Side-chain replacements in a minibinder against glutathione transferase

The starting design is a helical minibinder of 88 residues that lays its first helix across a glutathione transferase from Pseudomonadota, with its second and fourth helices adding contacts.

Target sequence: MFEWMYLARDNHLSIKTYMYSNTASSDKMKRSEEVMADYRKNQTFDKALLEFHERFNSNEGFSEQDVIDATSVIDACFEKMDERLKDHKWLAGDDFSLADIAWVPQLIVLKVANYPFENYKHLEAWKNEIIKRPSFKSAILDWLPAMGK

Starting binder: MKLTEELIKLILFLFVDELVDDNIMNKNLSSKQFFELFNKIAKLIDEGIPDEKEKEKVKKNFEEFKKEFIKKSPKEILELIYKYIKKQ

This is the structural model for those sequences.
Amino acid sequence: MFEWMYLARDNHLSIKTYMYSNTASSDKMKRSEEVMADYRKNQTFDKALLEFHERFNSNEGFSEQDVIDATSVIDACFEKMDERLKDHKWLAGDDFSLADIAWVPQLIVLKVANYPFENYKHLEAWKNEIIKRPSFKSAILDWLPAMGK
Amino acid sequence: MKLTEELIKLILFLFVDELVDDNIMNKNLSSKQFFELFNKIAKLIDEGIPDEKEKEKVKKNFEEFKKEFIKKSPKEILELIYKYIKKQ
């Protein structure tokens, strides 16, 4: 269980880089200088996240190499997960768990960014099984509008 | 107990990080909205822990965790969540 939750946590900024670079609404995600100045003042807890937003909001933004590197990280995560799901119904084994639930925000973000899930047959099947669950619709989709999507 | 605390840190990081980061930007979330989010997280714990013994421990500890935020302003809630997530 924790192994798969740590994998999601440790790679979340690469997934954000892919999404911020590959969504049609990426310009709407840019912050004004006033908003960024306030963010710098208040974001004293997570230096990596501050640096992420500094780079995204710079005149250059994310480079082509930044996107290539992020894609490689995502591909490595999904290769590992796809191999696991070849012989297991869920990431942690026979039972649906927080390991699977932890990836739901990342799956939605990558779906919006048109990530090619079809390259990973077992992972795609697993994703589709999660989407069918009543709890996905009632607890998680309702939660996403609260994030200001 | 430490295992339960680590699990709660991961849940907060994975489900709340973007919302908390957004609140730093726009200052629009109310204390009520944070508690609504915590109630949604409680439902995810209920579904996501198949062992009933472990589920009951985590649910109990999450209810105790939620008590730290009672009567807190949105800014205070934000600061406590960040400190909790980043503690080792």
């Amino acid at each position: 269980m924790f192994e798969w939750m740590y994998l999601a946590r440790d790679n979340h900024l690469s997934i954000k880089t892919y999404m911020y670079s590959n969504t049609a609404s990426s310009d709407k995600m840019k912050r004004s200088e006033e908003v960024m100045a306030d963010y710098r003042k208040n974001q004293t807890f997570d230096k990596a996240l501050l640096e992420f937003h500094e780079r995204f909001n710079s005149n250059e933004g994310f480079s082509e190499q930044d996107v290539i590197d992020a894609t490689s990280v995502i591909d490595a995560c999904f290769e590992k997960m796809d191999e696991r799901l070849k012989d297991h119904k869920w990431l942690a084994g026979d039972d649906f768990s927080l390991a699977d639930i932890a990836w739901v925000p990342q799956l939605i973000v990558l779906k919006v960014a048109n990530y090619p899930f079809e390259n990973y047959k077992h992972l795609e099947a697993w994703k589709n099984e999660i989407i069918k669950r009543p709890s996905f619709k009632s607890a998680i989709l309702d939660w996403l509008p609260a994030m200001g999507k | 107990m430490k295992l339960t605390e680590e699990l709660i840190k991961l849940i907060l990081f994975l489900f709340v990080d973007e919302l908390v980061d957004d609140n730093i930007m726009n200052k629009n979330l109310s204390s009520k909205q944070f508690f609504e989010l915590f109630n949604k997280i409680a439902k995810l714990i209920d579904e996501g822990i198949p062992d009933e013994k472990e589920k009951e421990k985590v649910k109990k500890n999450f209810e105790e965790f939620k008590k730290e935020f009672i009567k807190k302003s949105p800014k205070e809630i934000l600061e406590l969540i960040y400190k909790y997530i980043k503690k080792q």

On the first helix, binder Leu7, Leu10, Leu14 and Phe15 cover a largely nonpolar target surface that includes Phe2, Met5, Ala102 and Pro105. The second helix runs past target Trp143 and Phe96, and the fourth meets target Phe45. All structures and outcomes here are computed predictions, and none comes from an experiment. Each design alters the best binder so far, called the parent.

The first design changes phenylalanine 15 to histidine and lysine 86 to glutamate, and is far inferior by the score. In the parent, Phe15 rests on target Ile101, Ala102 and Pro105, while Lys86 pairs with target Asp46. The variant cannot be placed reliably, and this design alone cannot separate the two effects.

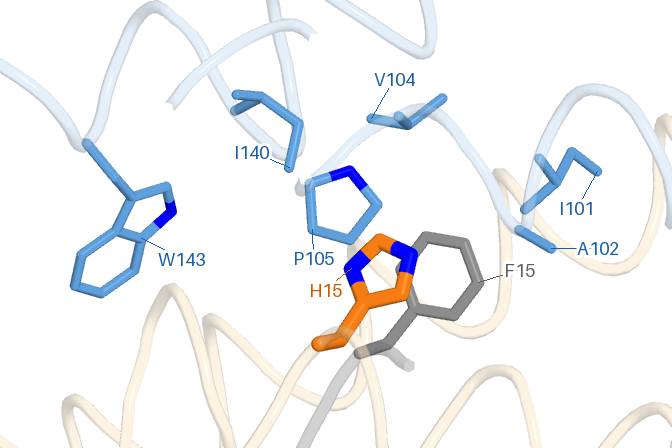
Phenylalanine 15 to histidine near target Ile101 and Pro105, with the old side chain gray, the new one orange and target residues blue. Only one of the repeated predictions is pictured each time, with dashes for its possible hydrogen bonds; the description keeps to bonds found in a majority of the models.

Changing glycine 48 to asparagine is expected to reduce affinity greatly. The glycine ends the second helix, where its backbone hydrogen-bonds to that of target Leu98. No dependable binding arrangement emerges with asparagine, perhaps because so close an approach leaves little room for a side chain.

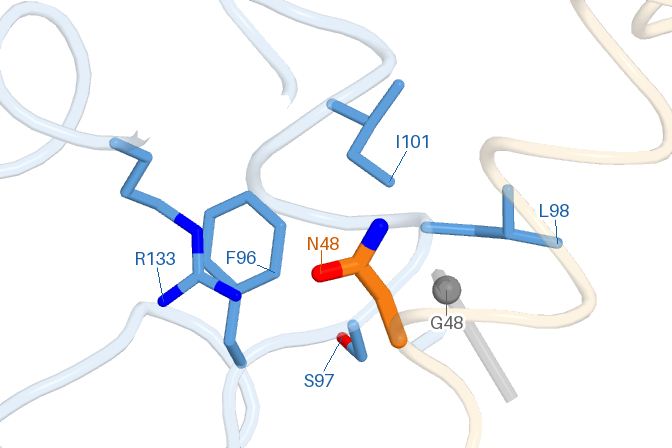
Glycine 48 to asparagine, overlaid on the parent's pose, near target Phe96, Ser97 and Leu98.

Glutamate 79 to methionine is superior by the score. The glutamate only grazes target Phe45, whereas methionine lies against the ring, a reasonable match for a flexible nonpolar side chain. Binder Lys86 also gains contact with that ring. This design becomes the parent.

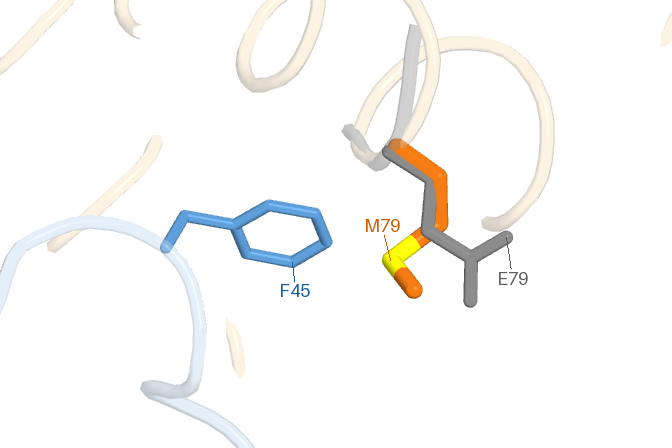
Glutamate 79 to methionine beside target Phe45.

Together, phenylalanine 13 to lysine and phenylalanine 15 to histidine are expected to reduce affinity sharply. Binder Phe13 lies against target Arg9 and His12, where lysine might meet charge repulsion, and histidine makes the contact with target Pro105 more polar. Without a trustworthy model of this complex, both explanations remain tentative.

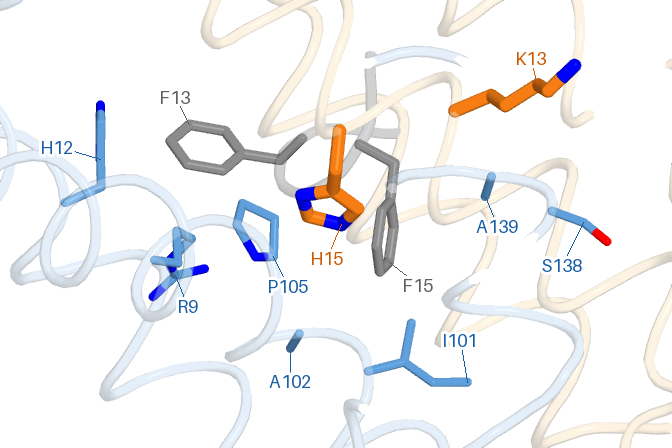
Phenylalanine 13 to lysine and phenylalanine 15 to histidine, with target Arg9, His12 and Pro105.

Lysine 40 to phenylalanine with proline 50 to lysine is expected to enhance affinity. Residue 40 leaves target Trp143 for a mostly nonpolar patch of Ser135, Phe136, Ala139 and Ile140. In the binder's loop, Lys50 adds a salt bridge to target Asp95, which proline could only touch. Either may supply the gain, which comes despite the loss of the backbone hydrogen bond from binder Gly48. Both replacements carry forward.

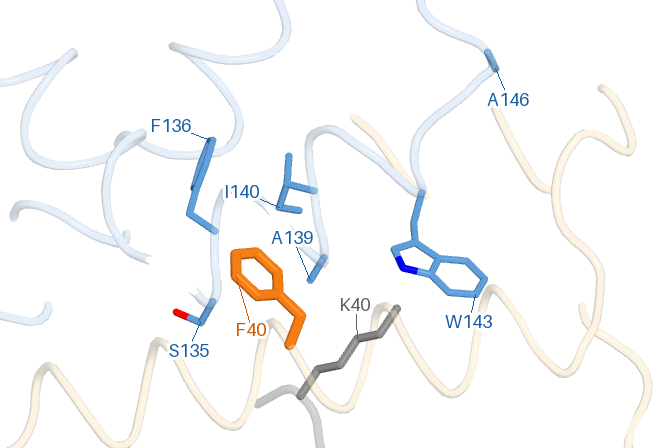
Lysine 40 to phenylalanine among target Phe136, Ala139, Ile140 and Trp143.

The next design, glutamine 33 to valine plus glutamate 47 to tyrosine, is far inferior by the score. Valine keeps the contact with target Trp143. Tyrosine, however, finds no stable partner, giving up the glutamate's salt bridge to target Arg133, hydrogen bond to Ser135 and packing against Phe96. That loss is the likelier cause.

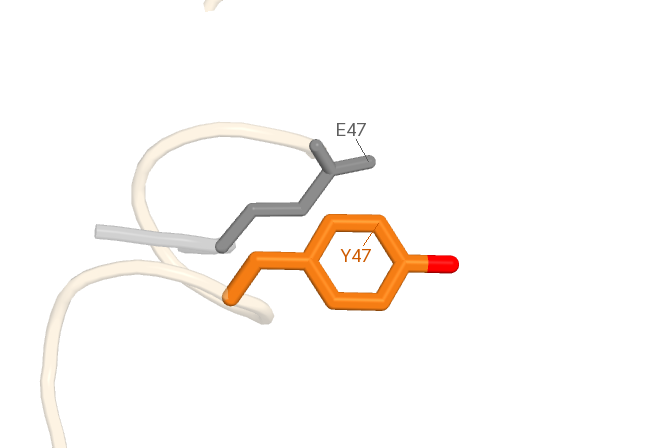
Glutamate 47 to tyrosine, with the parent overlaid on the new pose and no target residue near enough to draw.

Phenylalanine 15 to histidine and lysine 86 to glutamate, now applied to the current parent, are expected to reduce affinity greatly. His15 still reaches target Pro105 but trades Val104 for Ile101, and Glu86 loses the lysine's hydrogen bond to the backbone of target Phe45. Burying a polar ring on nonpolar side chains may be costly even when it fits.

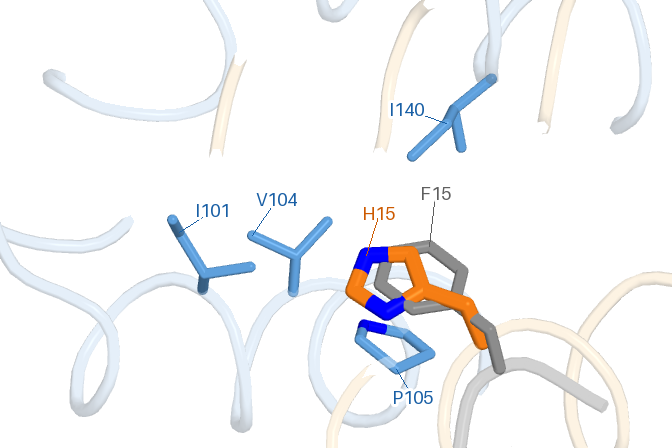
Phenylalanine 15 to histidine with target Ile101, Val104, Pro105 and Ile140.

Combining aspartate 22 to tryptophan with isoleucine 49 to phenylalanine gives a design inferior by the score. Binder Asp22 forms salt bridges with target Lys16 and Arg31 and hydrogen bonds with Tyr20 and His53. Tryptophan exchanges this network for packing against target Met19, Leu144 and Met147, apparently a poor trade. Residue 49 loses only a marginal contact with target Leu98.

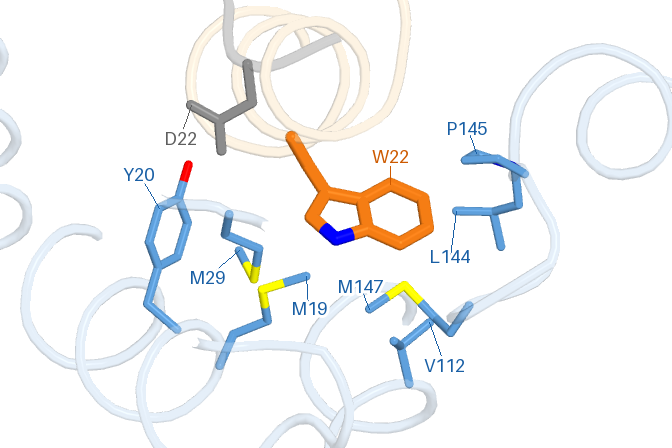
Aspartate 22 to tryptophan near target Met19, Tyr20, Leu144 and Met147.

Phenylalanine 15 to histidine with methionine 25 to isoleucine is far inferior by the score. The parent's Phe15 covers target Val104 and Pro105, and its Met25 leans on target Arg31 and Tyr39. The variant's placement is too uncertain to interpret, though histidine 15 is the recurring suspect.

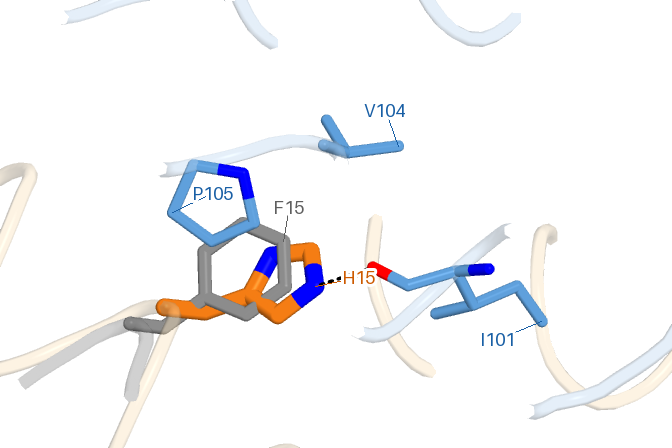
Phenylalanine 15 to histidine beside target Ile101, Val104 and Pro105.

Pairing glycine 48 to asparagine with tyrosine 82 to glutamine is expected to reduce affinity substantially. Asn48 presses against target Ser97 and Leu98, while Gln82 keeps the hydrogen bond to target Gln43 but loses the packing against Phe45. This parent already lacks the Gly48 backbone hydrogen bond, so crowding or backbone strain would better explain both asparagine designs.

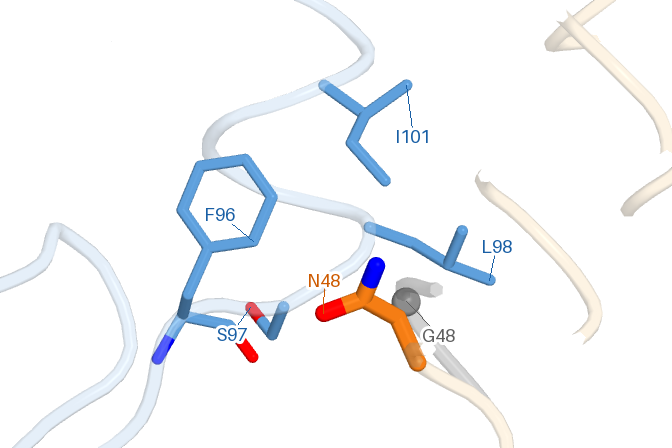
Glycine 48 to asparagine with target Phe96, Ser97, Leu98 and Ile101.

Leucine 7 to proline is inferior by the score. Proline still touches target Phe2 and Met5 but no longer reaches Leu98, and binder Leu3 loses target Phe2. Lacking an amide hydrogen, proline probably also disturbs the first helix.

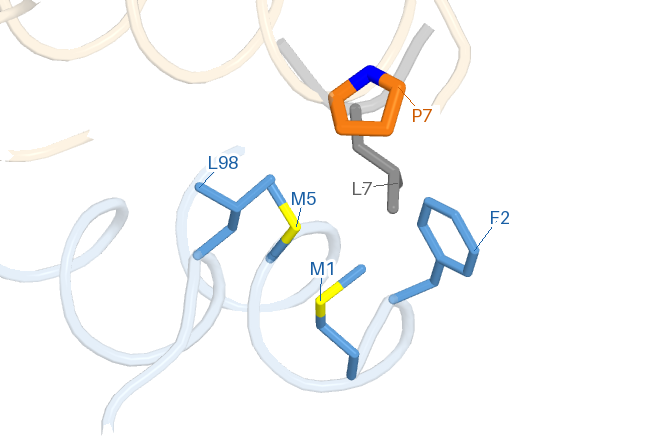
Leucine 7 to proline near target Phe2, Met5 and Leu98.

Changing phenylalanine 40 to glycine and methionine 79 to glutamate is expected to enhance affinity, and this design becomes the parent. Glycine gives up the ring's packing and just brushes target Ala139, while the restored Glu79 holds target Phe45 but not Asn42. Binder Glu36 now meets target Trp143, and binder Lys75 meets target Asn42. These contacts do not readily explain the gain.

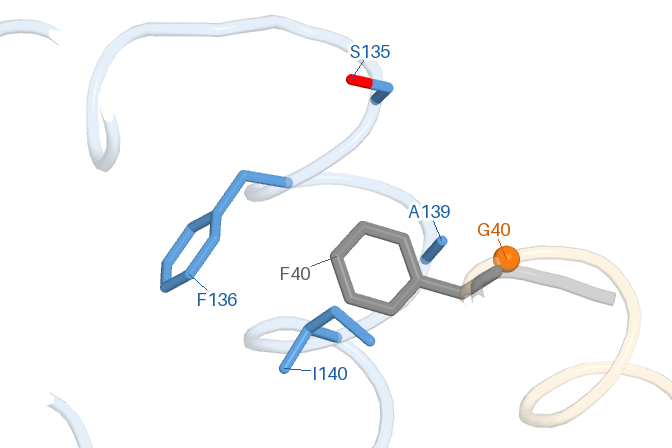
Phenylalanine 40 to glycine with target Ser135, Phe136, Ala139 and Ile140.

A design with leucine 44 to phenylalanine and lysine 50 to threonine is inferior by the score. Phenylalanine keeps the leucine's contacts with target Phe96, Ile101 and Val104 and adds Ser135 and Ala139, but threonine cannot form the salt bridge to target Asp95. The lost charge pair, the added bulk or both could be responsible.

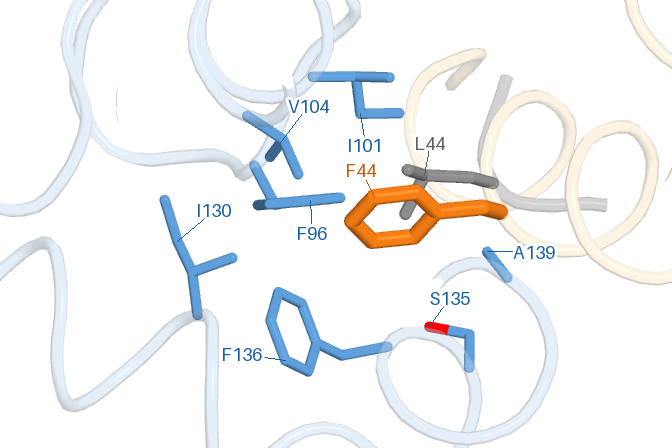
Leucine 44 to phenylalanine among target Phe96, Ile101, Val104 and Ala139.

Aspartate 21 to glutamine is expected to reduce affinity. The aspartate packs against and hydrogen-bonds to target Tyr39. The longer, neutral glutamine bonds to target Gln43 instead, and binder Tyr82 loses its own bond to that residue. A short carboxylate seems to suit this polar cluster better.

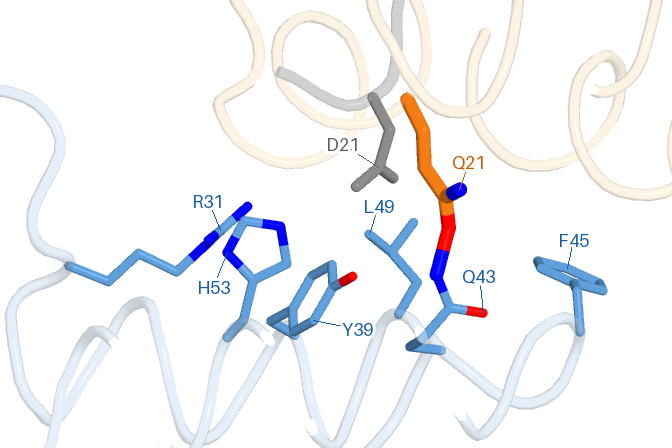
Aspartate 21 to glutamine near target Tyr39, Gln43 and Leu49.

On its own, lysine 86 to glutamate is superior by the score and carries forward. Glutamate loses the hydrogen bond to the backbone of target Phe45 and hardly reaches that residue, so the contacts offer no clear reason. The result does suggest that histidine 15 drove the losses when the two were paired, although those parents differed.

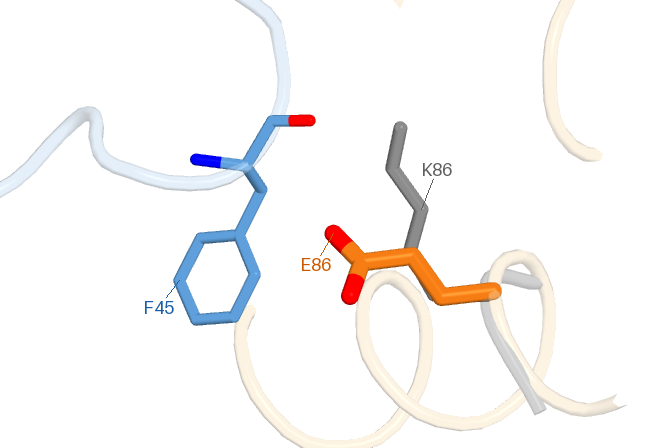
Lysine 86 to glutamate beside target Phe45.

Leucine 10 to isoleucine is about level with the parent by the score and is not kept. Isoleucine retains target Met5 and Tyr6 and lets go of Arg9. Binder Phe13 and Leu14 pick up that arginine, which may compensate.

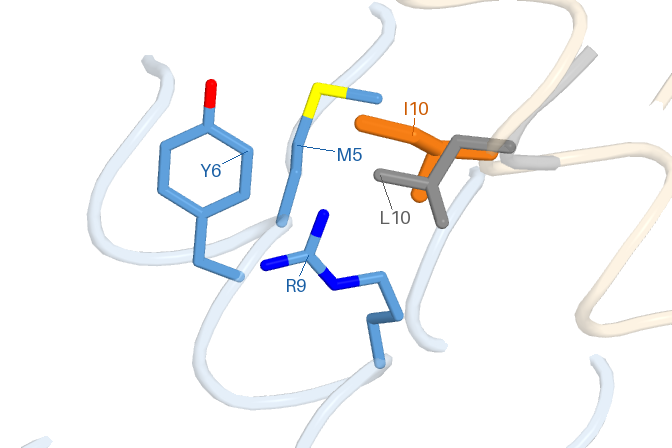
Leucine 10 to isoleucine with target Met5, Tyr6 and Arg9.

The single replacement phenylalanine 15 to glutamine is expected to reduce affinity greatly. Packing against target Val104, Pro105 and Ile140 gives way to a hydrogen bond with the backbone of target Ala139. This isolates position 15 and, in line with the histidine designs, suggests that the patch needs a nonpolar partner.

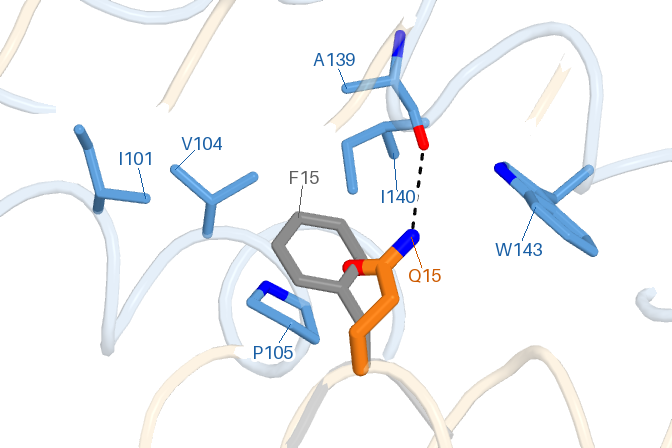
Phenylalanine 15 to glutamine near target Val104, Pro105, Ala139 and Ile140.

Glutamate 18 to leucine with asparagine 28 to tyrosine is inferior by the score. Leucine stays on target Pro105 but trades His12 and Val109 for packing against Lys16 and Gln106, and the backbone hydrogen bond from residue 18 to target Lys16 disappears. Tyrosine loses the asparagine's bond to the backbone of target Ala146 and gains nothing lasting. Either polar loss could matter.

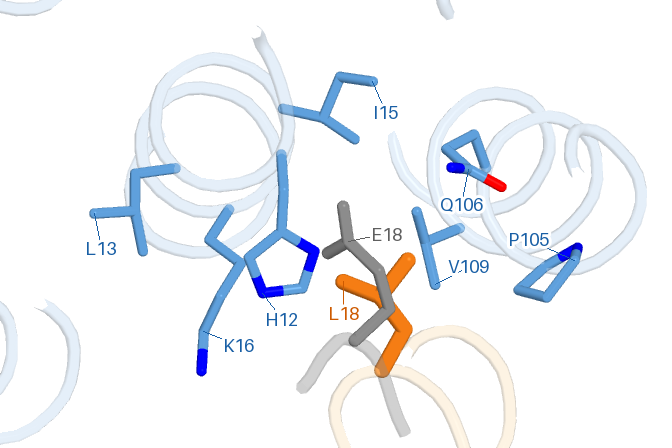
Glutamate 18 to leucine among target His12, Lys16, Pro105 and Val109.

The best design overall is therefore the last parent: MKLTEELIKLILFLFVDELVDDNIMNKNLSSKQFFELFNGIAKLIDEGIKDEKEKEKVKKNFEEFKKEFIKKSPKEILELIYKYIEKQ

It differs from the start by lysine 40 to glycine, proline 50 to lysine and lysine 86 to glutamate. It is far superior to the start by the score, and its interface is predicted with confidence.

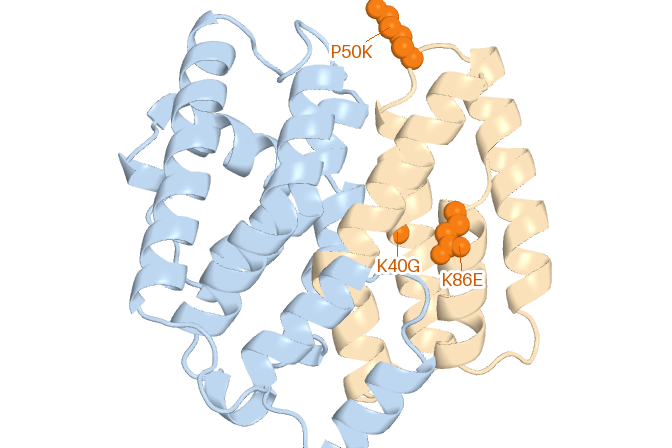
The whole final complex, with the target pale blue, the binder pale orange and side chains that differ from the start as orange spheres.

Against this target, the predictions favor a first helix with a nonpolar face: binder Leu7, Leu10, Ile11 and Leu14 over the target surface around Met5 and Ala102, and especially binder Phe15 against target Val104, Pro105 and Ile140. Binder Leu44 extends that packing, and binder Tyr82 covers target Phe45. Around this core they favor matched polar groups, with binder Asp21 at target Tyr39, Asp22 at target Lys16, Glu47 at target Arg133 and Lys50 at target Asp95. The evidence for positions 22, 44, 47, 50 and 82 comes only from paired replacements, and that for 11 and 14 only from contacts.

Binder position 10 tolerates isoleucine, position 40 needs no large side chain, and position 86 does better with glutamate than lysine. The predictions disfavor a polar residue at 15, asparagine in place of Gly48, proline in the first helix and, more tentatively, bulky aromatics in place of the carboxylates that pair with the target's charges.